Shaping a nanobody against FliW

An arginine stands out on a strand of FliW, a flagellar assembly factor from Jatrophihabitans. It shares the site with a second arginine, several isoleucines and a pair of loop prolines, so a binder meets both charge and hydrocarbon. All structures and binding outcomes here are computer predictions, not measurements.

Target sequence: MTTSVLSEPTTASTVRLVEPLPGFDDELDFTLIPIDPDGVLLAMRSMRNPGLRFVLTPAECFFEGYRPALGDAVATALGAASEADLRVLLVLTIAGDLTDATVNLRAPVIMARGGSAALQVVLDDETLSMHQPLLPTVAPH

Starting nanobody: QVQLQESGGGLVQAGGSLRLSCAVSGILVSRSAVYWYRQAPGKQRELVAIIAIDGSTIYADSAKGRFTISRDNTKNTVYLQMDNLKPEDTAVYYCNADRGVNEYWGQGTQVTVSS

In silico complex, binder last:
């Protein structure tokens, strides 16, 4: 195991957004909770509004080649030493079950490893899909 | 069919203790994140405690040091031990199991703390 990307397991934690999500100006404090045994799905839920809930996935779980350029400003905003210390989480839209799920590759949620700050970054790359299917239509093997 | 049933609420004097139970059928608590919320009259529902699949826990500031969430996988039940209760803890307490695609709520159990 010399070249594998190792997923870090996510434990239950609290997250504070550096900036509010668009459309939810009053919501900064969330919990981030693994909701499957393999840690590929995380619930990000408002601490004061349980109806405000997002399902996230670590980008490396489904999109190995997705490496957005985040820059030092994002690392600094999150209290991270460098971009290498950042986690990239993708927001899912689920319309029934995971076979129909899509992710927004243009607006990842970024957090520092081992930290509690998070930021949704809107990327300036028009080629990134906001509705990328989570599961490929062609099986990987 | 998934069902969550809270129990263990009631009337207690300030400083007392209660243990709430959330009995679950249709899914395994060992494979779910389970939350306790509460809602006082005229107020928003607010988080109390969480137990995640890996057993890690989160508590709201109002609960830290007084409440303990725990899980018994053999009974498929999650508990909320509430100690040193205060009148401000008076609320209907709800459990929630979150499986990502689906989440499930119980009907609630009333806790009343008298001074």
């Amino acid at each position: 195991m010399t070249t594998s990307v190792l997923s870090e397991p996510t434990t239950a934690s609290t997250v504070r957004l550096v900036e509010p999500l668009p459309g939810f100006d009053d919501e900064l404090d969330f919990t981030l909770i693994p909701i499957d045994p393999d840690g590929v799905l995380l619930a990000m839920r408002s601490m004061r509004n349980p109806g405000l809930r997002f399902v996230l996935t670590p980008a490396e779980c489904f999109f190995e080649g997705y490496r957005p350029a985040l820059g030092d400003a994002v690392a600094t905003a999150l209290g991270a030493a460098s971009e290498a210390d950042l986690r990239v989480l993708l927001v899912l839209t689920i319309a029934g079950d995971l076979t129909d799920a899509t992710v927004n590759l243009r607006a990842p949620v970024i957090m520092a490893r081992g930290g509690s700050a998070a930021l949704q970054v809107v990327l300036d790359d028009e080629t990134l899909s906001m509705h990328q299917p989570l599961l490929p239509t062609v099986a990987p093997h | 069919q998934v069902q969550l049933q809270e129990s263990g609420g009631g009337l207690v004097q300030a400083g007392g203790s209660l243990r709430l139970s959330c009995a679950v059928s249709g899914i395994l608590v060992s494979r779910s994140a389970v939350y306790w919320y509460r809602q006082a009259p005229g107020k928003q529902r607010e988080l109390v405690a969480i137990i995640a699949i890996d057993g890690s826990t989160i508590y709201a500031d109002s609960a830290k040091g007084r409440f303990t969430i725990s899980r018994d996988n053999t009974k498929n039940t999650v508990y909320l031990q509430m100690d040193n209760l205060k009148p401000e803890d008076t609320a209907v307490y709800y459990c929630n199991a979150d499986r990502g695609v689906n989440e499930y709520w119980g009907q609630g159990t009333q806790v009343t703390v008298s001074s």

Numbering runs sequentially along each chain, not by an antibody scheme. In the starting nanobody, our first incumbent, CDR2 residues Ile50, Ile53 and Ile58 cover parts of the target's Ala12–Thr14 and Thr31–Pro37 stretches. In CDR3, Asp98 forms salt bridges with target Arg45 and Arg53, and Glu103 with the former. Framework residues rest against target Met47 and Pro50.

1. Y35T/I58L leaves predicted affinity about level. Binder Tyr35 only grazes the target, and threonine makes no lasting contact. Leu58 keeps isoleucine's contacts with target Ser13, Thr14 and Thr31 but loses Ala12, so a similar hydrophobic side chain appears to serve.

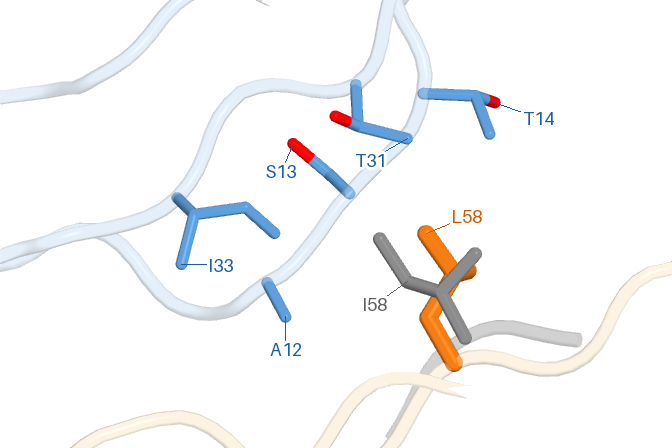
I58L is shown with the old side chain gray, the new one orange, and target Ala12, Ser13, Thr14, Thr31 and Ile33 blue. Each close-up shows one of several predicted models, with close polar atoms joined by dashes; the text counts only contacts that most of the models share.

2. Y35N/D98N ranks far lower. Binder position 35 stays marginal, while Asn98 replaces the salt bridges to target Arg45 and Arg53 with a hydrogen bond to Arg53. Binder Gly100 also loses its backbone bond to that arginine. Lost charge pairing is a plausible cause, though neither mutation is tested alone.

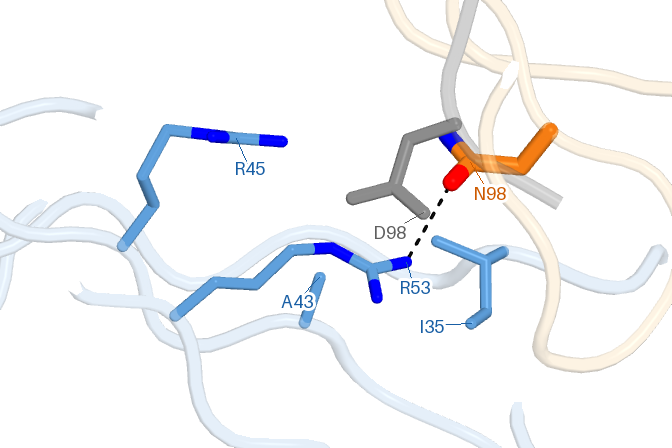
D98N is shown with target Ile35, Ala43, Arg45 and Arg53.

3. V101I makes no appreciable difference in the prediction. The larger side chain keeps valine's contacts with target Ile94 and Asp97 and also reaches target Leu98, but an added contact need not bring a gain.

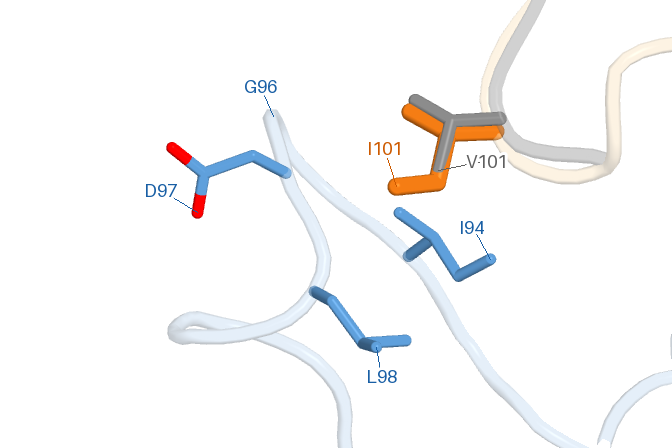
V101I appears beside target Ile94, Gly96, Asp97 and Leu98.

4. I50P/I58E ranks alongside the incumbent. Both positions let go of target Thr31, but the proline still meets target Ile33, and the glutamate lies along target Ala12, Ser13 and Thr14. Its methylene groups may stand in for part of isoleucine.

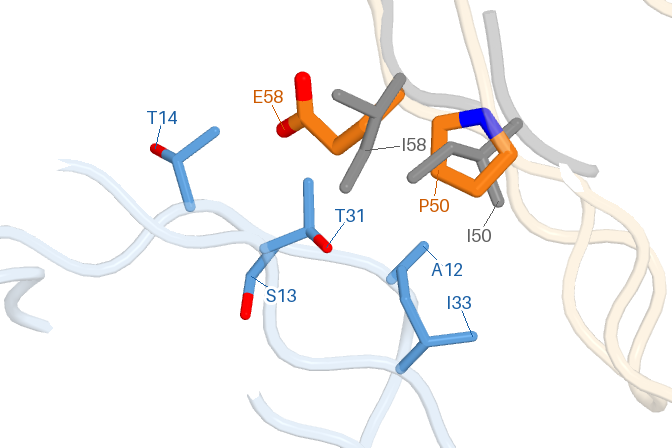
I50P/I58E is drawn with target Ala12, Ser13, Thr14, Thr31 and Ile33.

5. A33N is neutral in silico. Where alanine hardly reaches the target, asparagine presses against target Ile33 and hydrogen-bonds to the backbone of target Pro34. Binder Asp98 meanwhile loses contact with target Ile35, which may offset the benefit.

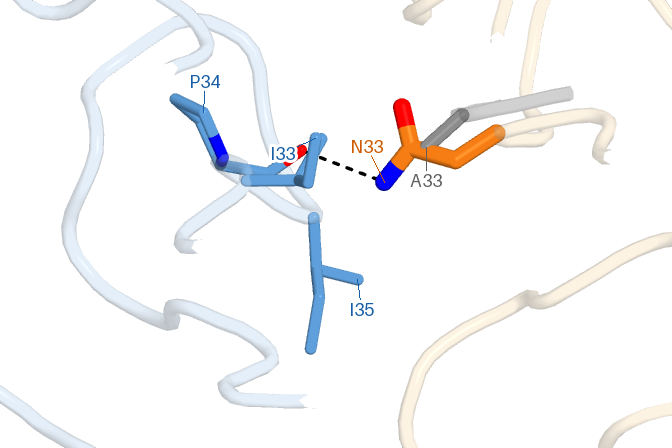
A33N is shown near target Ile33, Pro34 and Ile35.

6. With I53L, predicted affinity holds steady. Leucine covers target Ile35, Asp36 and Pro37 just as isoleucine does, suggesting that this loop accepts either branching pattern.

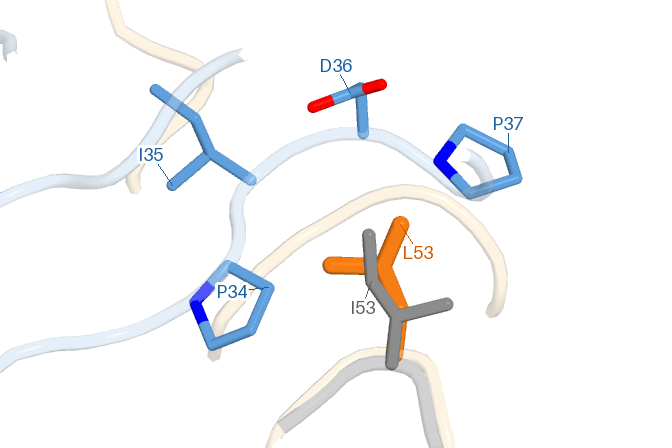
I53L appears with target Pro34, Ile35, Asp36 and Pro37.

7. A33I/I58N comes out behind in the prediction. The new CDR1 isoleucine settles against target Ile33 and Ile35. Asn58 touches target Ala12 and bonds to its backbone, but gives up Ser13, Thr14 and Thr31. That shrunken footprint may be the cost, although the bulk added at binder position 33 could also contribute.

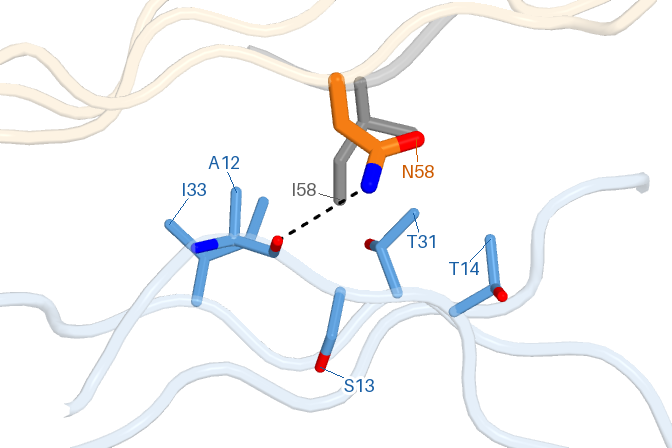
I58N is shown with target Ala12, Ser13, Thr14, Thr31 and Ile33.

8. A52E leaves the ranking essentially unchanged, and the starting nanobody remains the incumbent. Unlike the barely engaged alanine, Glu52 hydrogen-bonds to target Ser13 and leans on target Ile33. In possible exchange, binder Ile58 loses target Ala12 and binder Trp105 loses target Pro50.

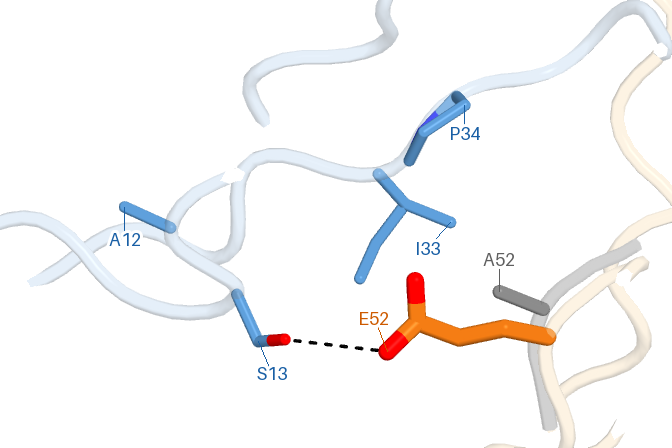
A52E is drawn beside target Ala12, Ser13, Ile33 and Pro34.

9. I50T brings a predicted gain and becomes the incumbent. Isoleucine rests on target Thr31 and Ile33, whereas threonine only brushes Ile33. Elsewhere, binder Tyr35 now meets target Ile33, and binder Tyr37 contacts target Arg45 and bonds to the backbone of target Ser46. The smaller residue may let its neighbours settle, but the same contacts appear in design 4 without a gain, so they are an incomplete explanation.

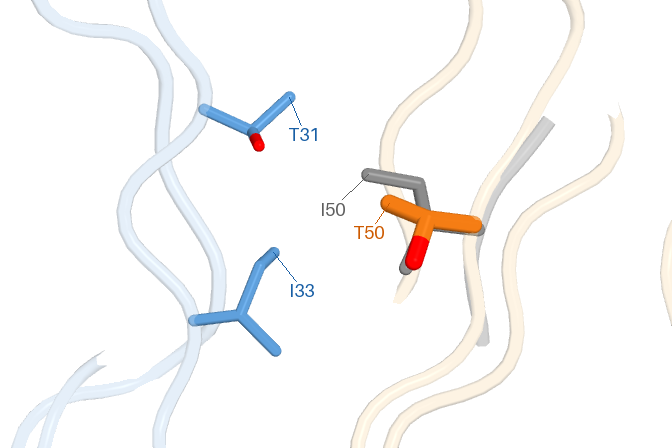
I50T is shown with target Thr31 and Ile33.

10. I58H underperforms the new incumbent in silico. Here Ile58 spans target Ala12, Ser13, Thr14, Thr31 and Ile33, while histidine keeps only Thr14. A flat, polar ring seems to fit this surface less well than a branched aliphatic chain.

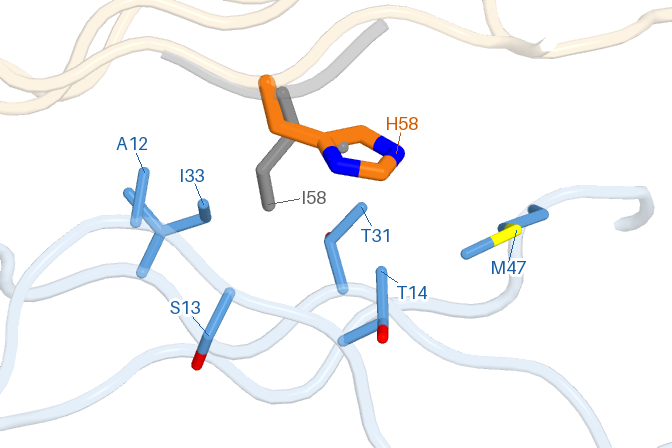
I58H appears with target Ala12, Ser13, Thr14, Thr31, Ile33 and Met47.

11. With D98L/V101I, predicted affinity rises, and both mutations join Thr50 in the incumbent. Binder Leu98 gives up aspartate's salt bridges and lies against target Ile35 and Arg53, while Ile101 adds target Asp97 to valine's contact with Ile94. Binder Glu103 gains a salt bridge to target Arg53, Asn96 bonds to target Arg45, and Gly100 pairs backbone to backbone with target Ile35. Leucine plausibly offers hydrophobic packing that asparagine cannot, while its neighbours satisfy the arginines. The earlier neutrality of V101I points toward D98L, but that mutation is never tested alone.

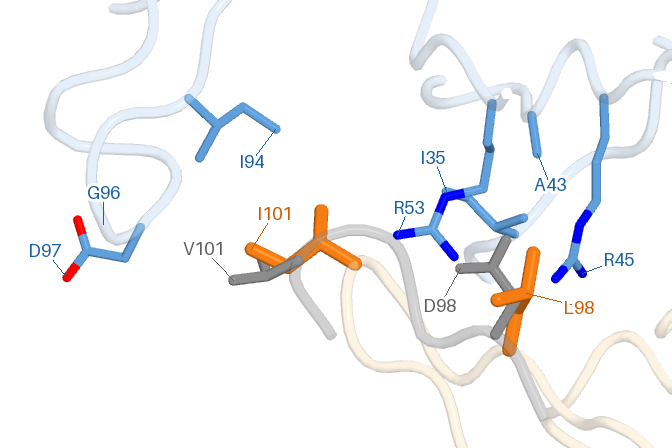
D98L/V101I is shown with target Ile35, Arg45, Arg53, Ile94 and Asp97.

12. A52Y/D54T produces a large predicted loss. In the incumbent, Ala52 skims target Ala12 and Ile33, and Asp54 skims target Thr11. The variant cannot be placed reliably on the target, so contacts cannot explain the result. Crowding by tyrosine or a disturbed CDR2 turn are only possibilities.

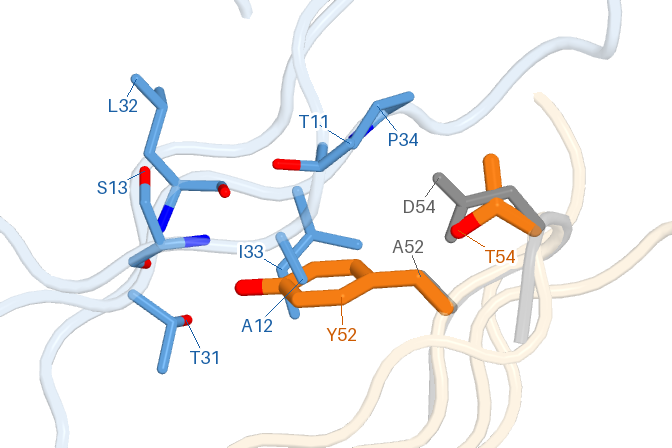
A52Y/D54T is laid onto the earlier design's pose, near target Thr11, Ala12, Ile33 and Pro34.

13. Y35A/R99G roughly ties with the incumbent in the prediction. Alanine removes the tyrosine's contacts with target Ile33 and Arg45, while binder position 99 stays at the fringe of target Ile35. Neither original side chain seems essential in this setting.

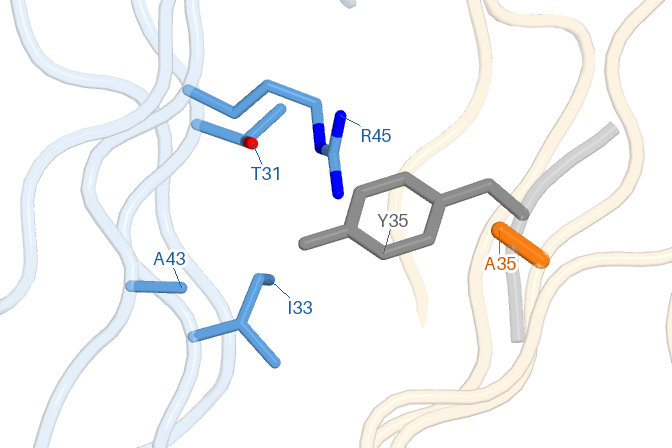
Y35A is drawn with target Thr31, Ile33, Ala43 and Arg45.

14. Predicted affinity falls with A52D. Aspartate turns alanine's faint touch on target Ala12 into packing and a hydrogen bond to its backbone, but binder Ser56 loses its own bond to that backbone. The design may pay to desolvate a charge while merely swapping bonds. The longer glutamate, tolerated in an earlier background, reaches target Ser13 instead.

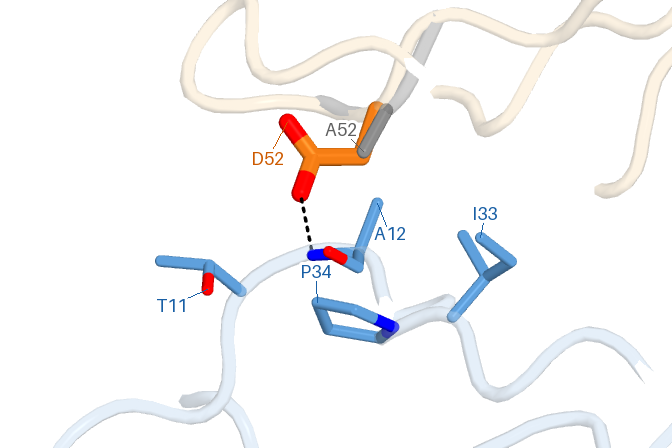
A52D appears beside target Thr11, Ala12, Ile33 and Pro34.

15. G100N ranks about the same as the incumbent. Asparagine retains glycine's hydrogen bond to target Ile35. That bond joins the two backbones, which probably explains why the added side chain matters little.

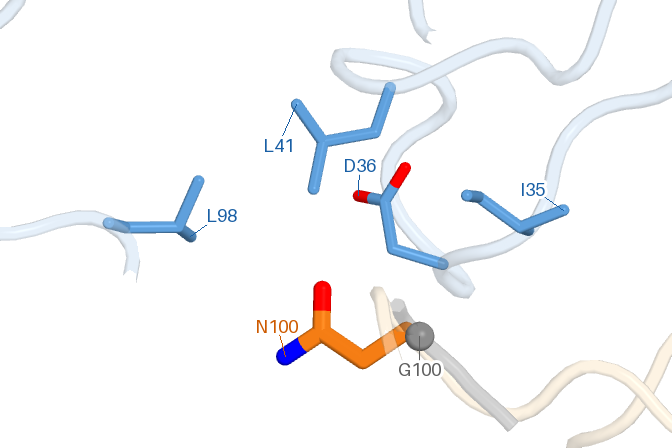
G100N is shown with target Ile35, Asp36, Leu41 and Leu98.

16. T50I outperforms the incumbent in silico and is kept. Threonine contacts target Ile33, and isoleucine extends this to Thr31, although binder Tyr35 loses target Ile33 and binder Leu47 parts from target Met47. This reverses design 9, yet both steps are predicted gains. The preferred residue at position 50 apparently depends on CDR3, which has changed in between.

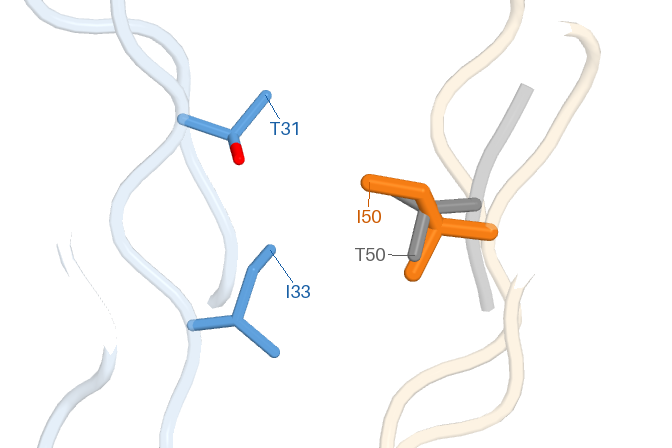
T50I is drawn with target Thr31 and Ile33.

The best design differs from the start only by D98L/V101I. It ranks far higher than the start, and its interface is predicted with confidence.

Final nanobody: QVQLQESGGGLVQAGGSLRLSCAVSGILVSRSAVYWYRQAPGKQRELVAIIAIDGSTIYADSAKGRFTISRDNTKNTVYLQMDNLKPEDTAVYYCNALRGINEYWGQGTQVTVSS

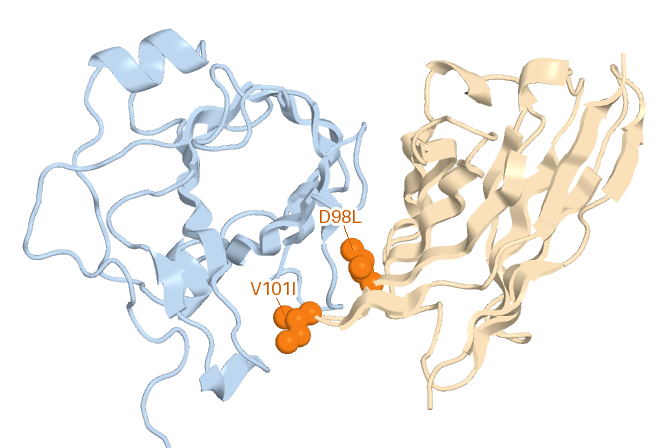
The final complex shows the target in pale blue and the binder in pale orange, with side chains that differ from the start as orange spheres.

The predictions favor a binder that pairs hydrophobic packing with polar partners for the target's arginines. In CDR3, that means Leu98 against target Ile35, Arg45 and Arg53, together with Ile101 against target Ile94, Asp97 and Leu98. Binder Glu103 supplies negative charge to both arginines, Tyr37 and Asn96 hydrogen-bond to target Arg45, and the backbone at position 100 bonds to target Ile35. Framework Tyr37, Arg45 and Trp105 gather around target Pro50.

In CDR2, the predictions favor isoleucine at 50 once this CDR3 is in place, isoleucine or leucine at 53, and a side chain at 58 that can lie along the target around Ser13, as isoleucine does. They disfavor histidine at 58 and aspartate at 52, along with the pairs A33I/I58N, A52Y/D54T and Y35N/D98N. An extra hydrogen bond does not by itself promise a predicted gain, and an earlier choice is worth revisiting once another part of the interface changes.